User: A tryptophan sits in a loop of my target, the bacterial acid stress chaperone HdeA. What would suit a nanobody binding near it?

Target sequence: MKYLIMLLSLAALSLPAAAADQNSADEMEIFTDNAENCIHFAGEWDVSLPADQKKDIKKALDETCPPAKEQQKVLREKYRNDPDMLAKINEFDLGQ

Starting nanobody: QVQLQESGGGLVQAGGSLRLSCAASGRTSSIQNMGWYRQAPGKEREFVATINRGGSTNYADSVKGRFTISRDNAKNTVYLQMNSLKPEDTAVYYCAATTLEFDGGSTTATFEDYWGQGTQVTVSS

Computed backbone of the complex, before any changes:
């Protein structure tokens, strides 16, 4: 029974496809993580926060927002002919 | 640059209501957060309420259940509905906004705070 599943040497034929799917999932996950963190820390900012807390939030913004904006630009171009993927990319409002 | 203009302040008896408005103009697309702060004579400015770009709100404990912040994105205007007002709510109320921008290949965020000129709220006993 499990050895008929070893005709999943089909699995050898699908490993490149699985690896390619995993690479696309990895890049979207990295972008999504950066974009979510960027939006989160932007929302944490309050004009009345102590300076040291503002400094910590600024550091988190600098680590996540510029990478997310660059990744969003790259992914929009890469998937410009893929409306479903563009919808996922464009869910994140990273400002101008 | 963002400009903020408060309105709606005035004199009201305890238990009454007021609605403050804050209209934003200029580069409003960069606004991440808007909020209300207040300063009574001889005291430090204190947080009242904020609303972020996604609509999430936060309130000072002293105003929870009595005050409601809301936003009209089409008008770039934030409101503070103040109910069950107390003499302790007497203060100058300031609108504030924070912008976040990433210009021309920048590897850092530009984060700027803007304040309105304030509107007086006086609650008489």
């Amino acid at each position: 029974m499990k050895y008929l599943i070893m005709l999943l040497s089909l699995a050898a034929l699908s490993l490149p496809a699985a690896a390619a799917d995993q690479n696309s999932a990895d890049e979207m996950e990295i972008f999504t993580d950066n974009a979510e963190n960027c939006i989160h820390f932007a929302g944490e900012w309050d004009v009345s926060l102590p300076a040291d807390q503002k400094k910590d939030i600024k550091k988190a913004l600098d680590e996540t927002c510029p990478p997310a904006k660059e990744q969003q630009k790259v992914l929009r171009e890469k998937y410009r002919n893929d409306p479903d993927m563009l919808a996922k990319i464009n869910e994140f409002d990273l400002g101008q | 640059q963002v400009q903020l203009q408060e309105s709606g302040g005035g004199l009201v008896q305890a238990g009454g209501s007021l609605r403050l408005s804050c209209a934003a103009s200029g580069r409003t697309s960069s606004i991440q957060n808007m909020g209300w702060y207040r300063q009574a004579p001889g005291k430090e400015r204190e947080f009242v309420a904020t609303i972020n770009r996604g609509g999430s709100t936060n309130y000072a404990d002293s105003v929870k259940g009595r005050f409601t912040i809301s936003r009209d994105n089409a008008k770039n205007t934030v409101y503070l509905q103040m109910n069950s007002l107390k003499p302790e709510d007497t203060a100058v109320y300031y609108c504030a906004a924070t912008t976040l921008e990433f210009d021309g290949g920048s590897t850092t965020a530009t984060f700027e705070d803007y304040w309105g000129q304030g509107t007086q709220v006086t609650v008489s006993s």

Model: The starting design has no reliable predicted position on HdeA. Every structure and outcome here is computed, not measured. Residues are numbered sequentially along each chain, without an antibody numbering scheme.

User: How does F102N, in CDR3, rate as a change to binding?

Model: Harmful, the prediction suggests. An aromatic ring gives way to a small polar amide, but neither version docks convincingly, so contacts cannot explain the loss. The starting design stays.

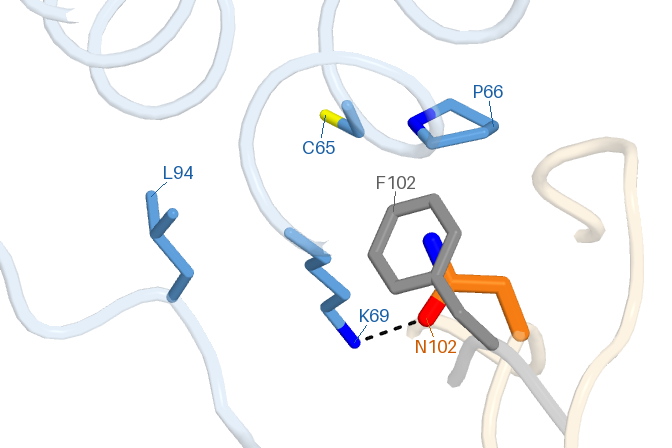
F102N near target Cys65, Pro66, Lys69 and Leu94, with the old side chain gray, the new one orange and target residues blue. Throughout, dashed lines are the polar contacts of just the one model drawn; the description keeps to bonds found in a majority of the models.

User: Evaluate the effect of S106A on affinity.

Model: No discernible effect is predicted. Without its hydroxyl, this CDR3 residue only grazes target Pro66, and the edit is dropped.

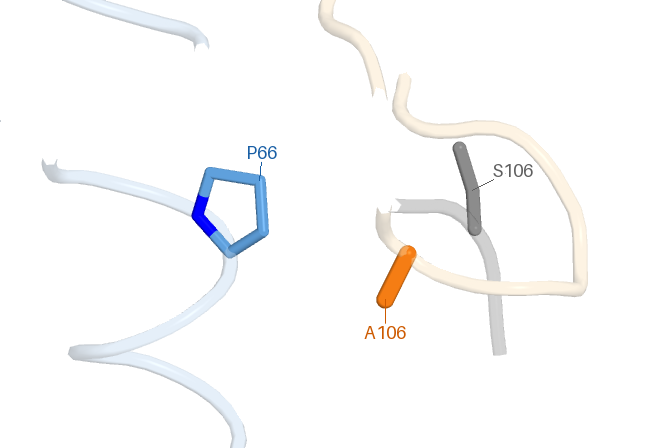
S106A beside target Pro66.

User: Should T107W count as a gain of binding?

Model: No, it is predicted to be neutral. With a bulky indole in CDR3, the nanobody still has no settled placement, so it keeps Thr107.

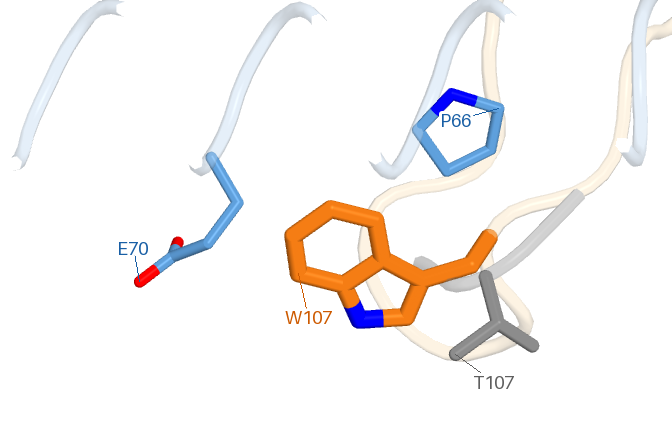
T107W near target Pro66 and Glu70.

User: Does the S29T candidate hold onto the target as well as before?

Model: Yes, about as well, as modelled. The threonine adds a methyl group in CDR1 and merely brushes target Gln96. The edit is not kept.

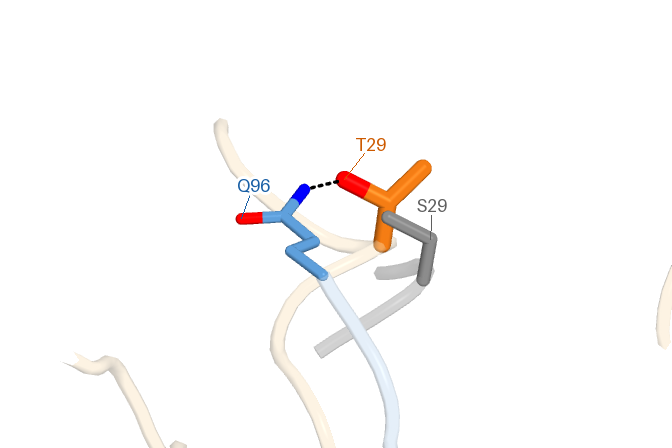
S29T beside target Gln96.

User: Predict the consequence of A109Y for target engagement.

Model: Stronger engagement is expected. The nanobody now takes a definite position, with Tyr109 of CDR3 lying against Leu61, Asp62 and Pro66 on a helical stretch of the target. It also hydrogen bonds to the side chain and backbone of Asp62. Tyrosine plausibly supplies packing surface and a polar group that alanine lacks. This becomes the best design so far.

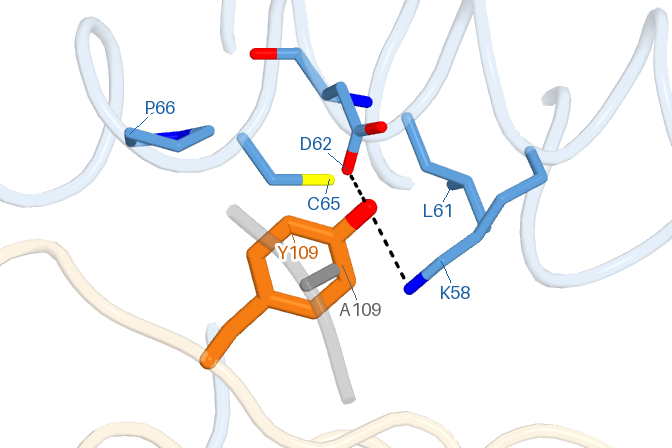
A109Y among target Lys58, Leu61, Asp62 and Pro66.

User: Does the F102Y candidate bind more tightly than the best design so far?

Model: No, predicted binding is essentially unchanged. Binder Phe102 rests against target Cys65, Lys69 and Leu94, whereas tyrosine meets Pro66 and Lys69. Other contacts shift both ways: the backbone of binder Tyr109 gains hydrogen bonds to target Lys58 and Asp62, for instance, while binder Asn33 loses its bond to target Ala42. Either ring seems acceptable, and Phe102 stays.

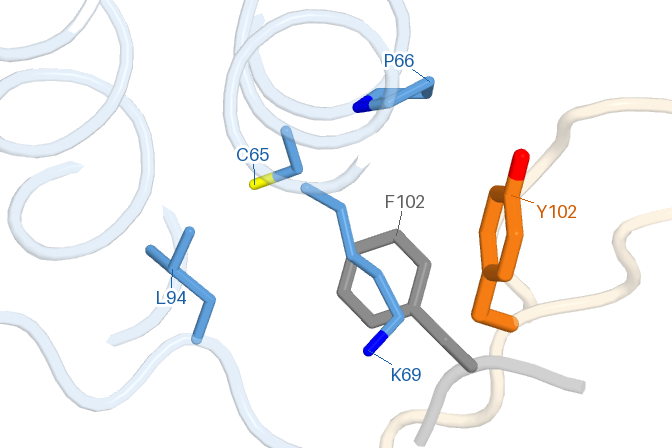
F102Y near target Cys65, Pro66, Lys69 and Leu94.

User: Rate L100V as a change to binding.

Model: Very harmful, by prediction. Leu100 in CDR3 only skims target Cys38, Cys65 and Gly95, yet with valine the nanobody has no dependable placement. Such light contacts do not explain so large a loss. Leucine may help shape the loop, and it is retained.

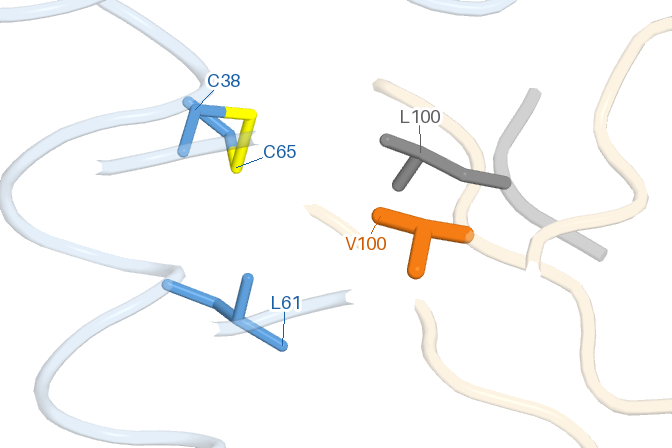
L100V near target Cys38, Leu61 and Cys65.

User: What does Y109L do to affinity?

Model: Predicted affinity decreases, and the docking becomes uncertain. Leucine is hydrophobic, but its side chain cannot hydrogen bond to target Asp62 and may fit less well against Leu61 and Pro66. This edit cannot separate shape from polarity. The binder keeps Tyr109.

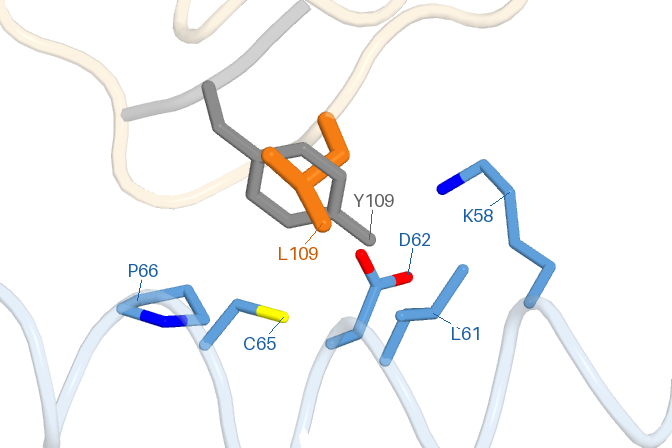
Y109L among target Lys58, Leu61, Asp62 and Pro66.

User: Is Q32D a gain-of-binding edit?

Model: No, it is expected to lose binding. Gln32 in CDR1 leans on target Ala42, and with aspartate no clear arrangement emerges. A shorter, charged side chain is probably a poor partner for alanine's methyl group, so glutamine stays.

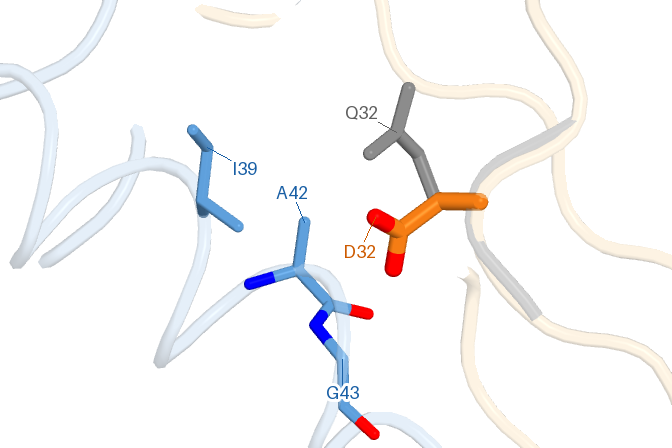
Q32D laid onto the earlier design's pose, near target Ile39, Ala42 and Gly43.

User: With T107R, does the nanobody hold on as well as before?

Model: No, it is predicted to hold on less well. Binder Thr107 sits against target Pro66 and Glu70. Arginine could in principle pair with that glutamate, but the complex instead becomes poorly defined. A nearby opposite charge does not guarantee a salt bridge, and the edit is dropped.

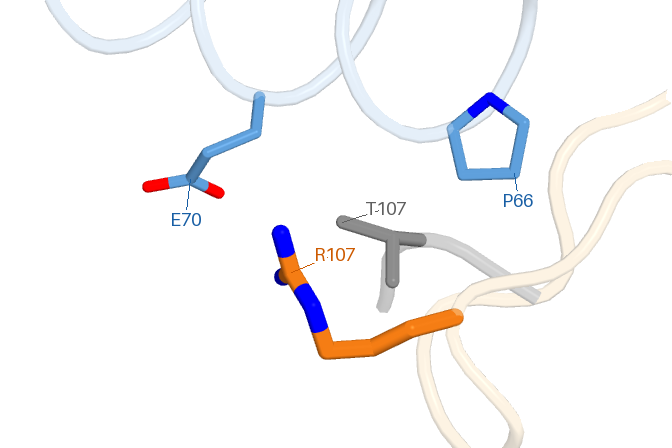
T107R laid onto the earlier design's pose, near target Pro66 and Glu70.

User: What would F102A mean for target engagement?

Model: Weaker engagement is predicted. Alanine removes the ring that covers target Cys65, Lys69 and Leu94, and the nanobody loses its clear placement. Since asparagine also fares worse and tyrosine is tolerated, this position appears to need a large aromatic surface. The binder keeps Phe102.

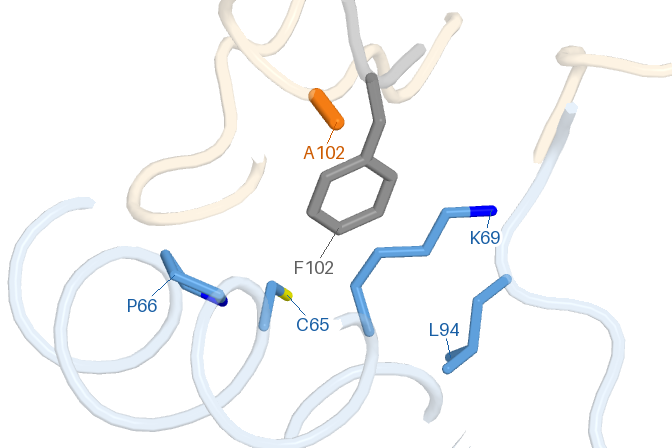
F102A laid onto the earlier design's pose, near target Cys65, Pro66, Lys69 and Leu94.

User: Does T98V give tighter binding than the best design so far?

Model: No, computed binding is about the same. Both residues at this CDR3 position lie against the target's loop tryptophan, Trp45. Binder Asn33 and Tyr37 gain hydrogen bonds to the target backbone, without evident benefit. Threonine and valine have similar shapes, which suggests the hydroxyl is dispensable. Thr98 stays.

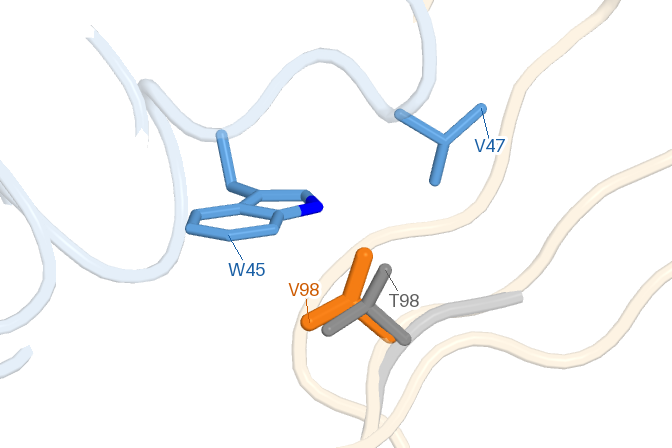
T98V beside target Trp45 and Val47.

User: How would you rate F111I for binding?

Model: Beneficial, according to the prediction. Phe111 in CDR3 contacts target Ala42, Trp45 and Leu61, while isoleucine nestles against Trp45 and Lys58. Binder Tyr109 now also reaches Lys58, and binder Asn33 moves its hydrogen bond from the backbone of Ala42 to that of Trp45, although framework Phe47 leaves target Asp46. The smaller hydrophobic side chain may let CDR3 settle better against the helix. This candidate, A109Y+F111I, becomes the best design so far.

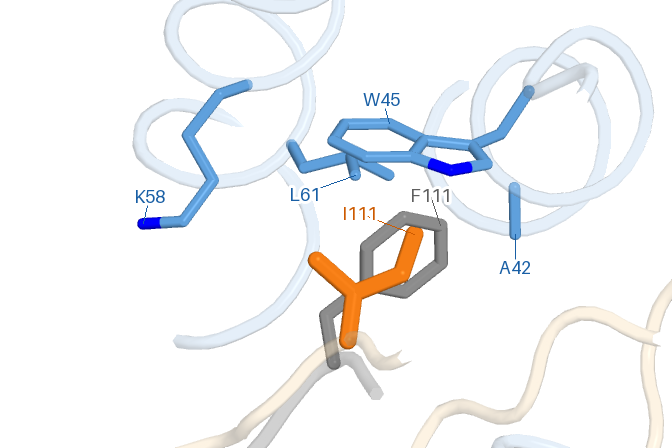
F111I among target Ala42, Trp45, Lys58 and Leu61.

User: Evaluate how R53F affects affinity.

Model: Modelled affinity decreases. Arg53 in CDR2 forms a salt bridge with target Asp93, whereas phenylalanine finds no lasting contact. Losing the charge pair is the likely cost, so arginine stays.

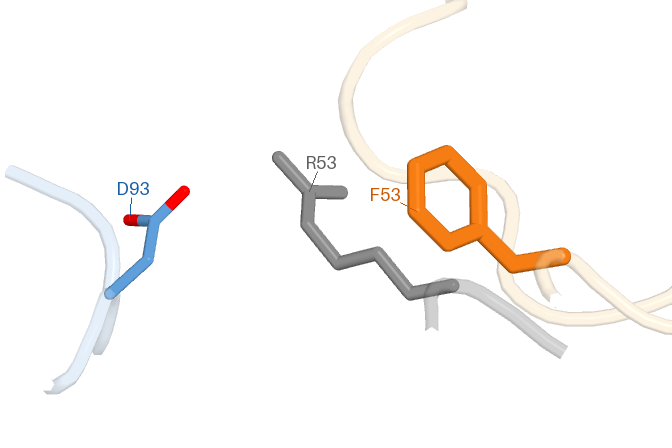
R53F near target Asp93.

User: Should Y109V be considered a gain of binding?

Model: Yes, a large gain is predicted. Valine retains tyrosine's packing against target Lys58, Leu61 and Pro66, and the hydrogen bonds to Lys58 and Asp62 now come from its own backbone. Binder Phe102 adds contact with Pro66 and a backbone hydrogen bond to target Lys69, and binder Asn33 regains target Ala42. Binder Thr107 lets go of target Pro66 and Glu70.

Valine is compact and branches next to the backbone, which may hold the main chain extended and close to the helix. That would fit the poorer showing of alanine and leucine, though both appear only without F111I. Val109 is carried forward with Ile111.

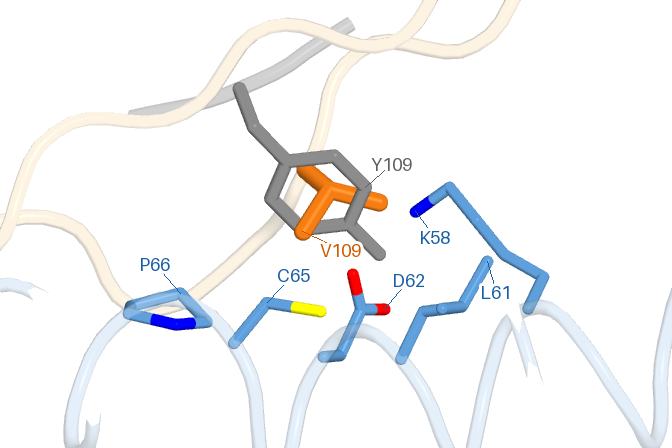
Y109V among target Lys58, Leu61, Asp62 and Pro66.

User: Does the I111K candidate hold onto the target as well as before?

Model: No, its predicted hold is far weaker, with no trustworthy placement. Binder Ile111 lies against target Trp45 and Lys58, so lysine would probably bury a positive charge beside another. Isoleucine stays.

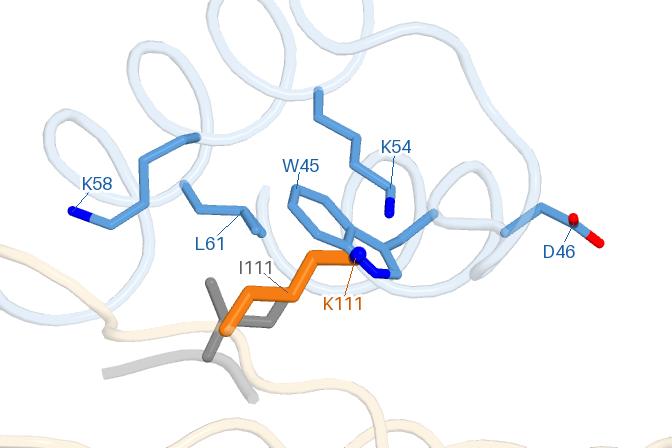
I111K laid onto the earlier design's pose, near target Trp45, Lys54, Lys58 and Leu61.

User: Predict what D103Y does to target engagement.

Model: Engagement is expected to weaken. Asp103 in CDR3 has only glancing contact with target Pro66 and Lys69, and tyrosine makes no consistent contact. Neighbouring binder Phe102 loses its backbone hydrogen bond to Lys69, so aspartate may help position the loop near that lysine. The edit is dropped.

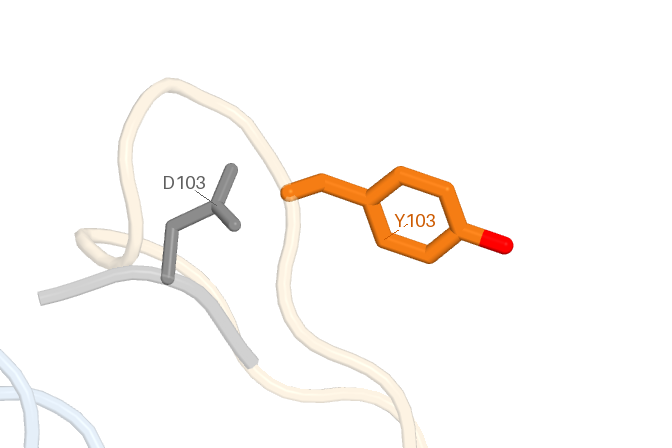
D103Y with the old binder laid onto the new pose and no target residue close enough to draw.

User: Does the T98Q candidate bind more tightly than the best design so far?

Model: No, predicted binding is much weaker. Glutamine still meets target Trp45, and binder Leu100 even gains contact with target Ala42, so the contacts do not account for the drop. Given that valine is tolerated, a longer polar side chain may fit poorly where a compact branched one sits. Thr98 stays.

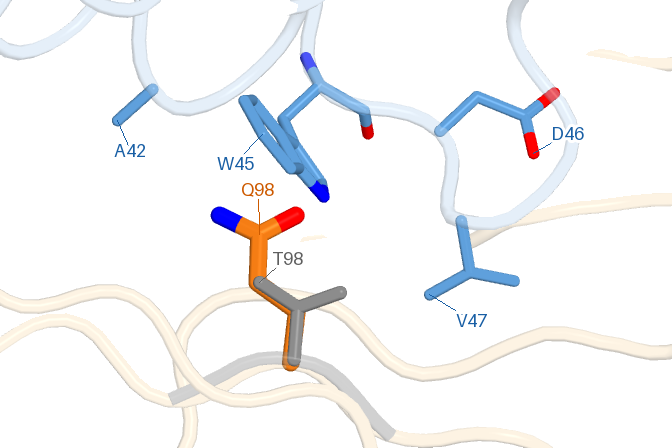
T98Q near target Ala42, Trp45, Asp46 and Val47.

User: Which design comes out best overall?

Model: The one carrying A109V+F111I, which is predicted to bind far better than the start and has a confidently modelled interface.

Final sequence: QVQLQESGGGLVQAGGSLRLSCAASGRTSSIQNMGWYRQAPGKEREFVATINRGGSTNYADSVKGRFTISRDNAKNTVYLQMNSLKPEDTAVYYCAATTLEFDGGSTTVTIEDYWGQGTQVTVSS

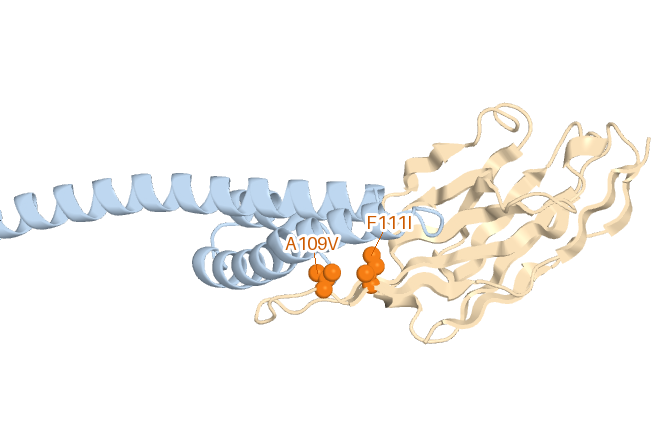
The whole final complex, with the target pale blue, the binder pale orange and the side chains changed by A109V+F111I as orange spheres.

User: What does this target want from a binder?

Model: The predictions favor a CDR3 that lays compact hydrophobic side chains against the target's helical surface and its tryptophan loop. Binder Val109 fits against target Lys58, Leu61 and Pro66, while its backbone and neighbouring Thr108 hydrogen bond to Lys58 and Asp62. Binder Ile111 spans target Trp45 and Lys58, and position 98 suits a small branched residue, threonine or valine, against Trp45. Position 102 does best with an aromatic ring over target Cys38, Cys65, Pro66, Lys69 and Leu94.

Around this core, the predictions favor keeping binder Arg53 paired with target Asp93 and binder Gln32 against target Ala42. Binder Leu100 and Asp103 are worth preserving despite their light contacts. The modelled interface also has binder Asn33, Tyr37, Ala96, Asp113 and Trp115 along the tryptophan loop, with Asp113 forming a salt bridge to target Lys54, though no edit tests them.

The predictions argue against lysine at binder position 111, glutamine at 98 and valine at 100 most strongly. They also disfavor leucine at 109, arginine at 107, aspartate at 32, tyrosine at 103, phenylalanine at 53 and loss of the ring at 102.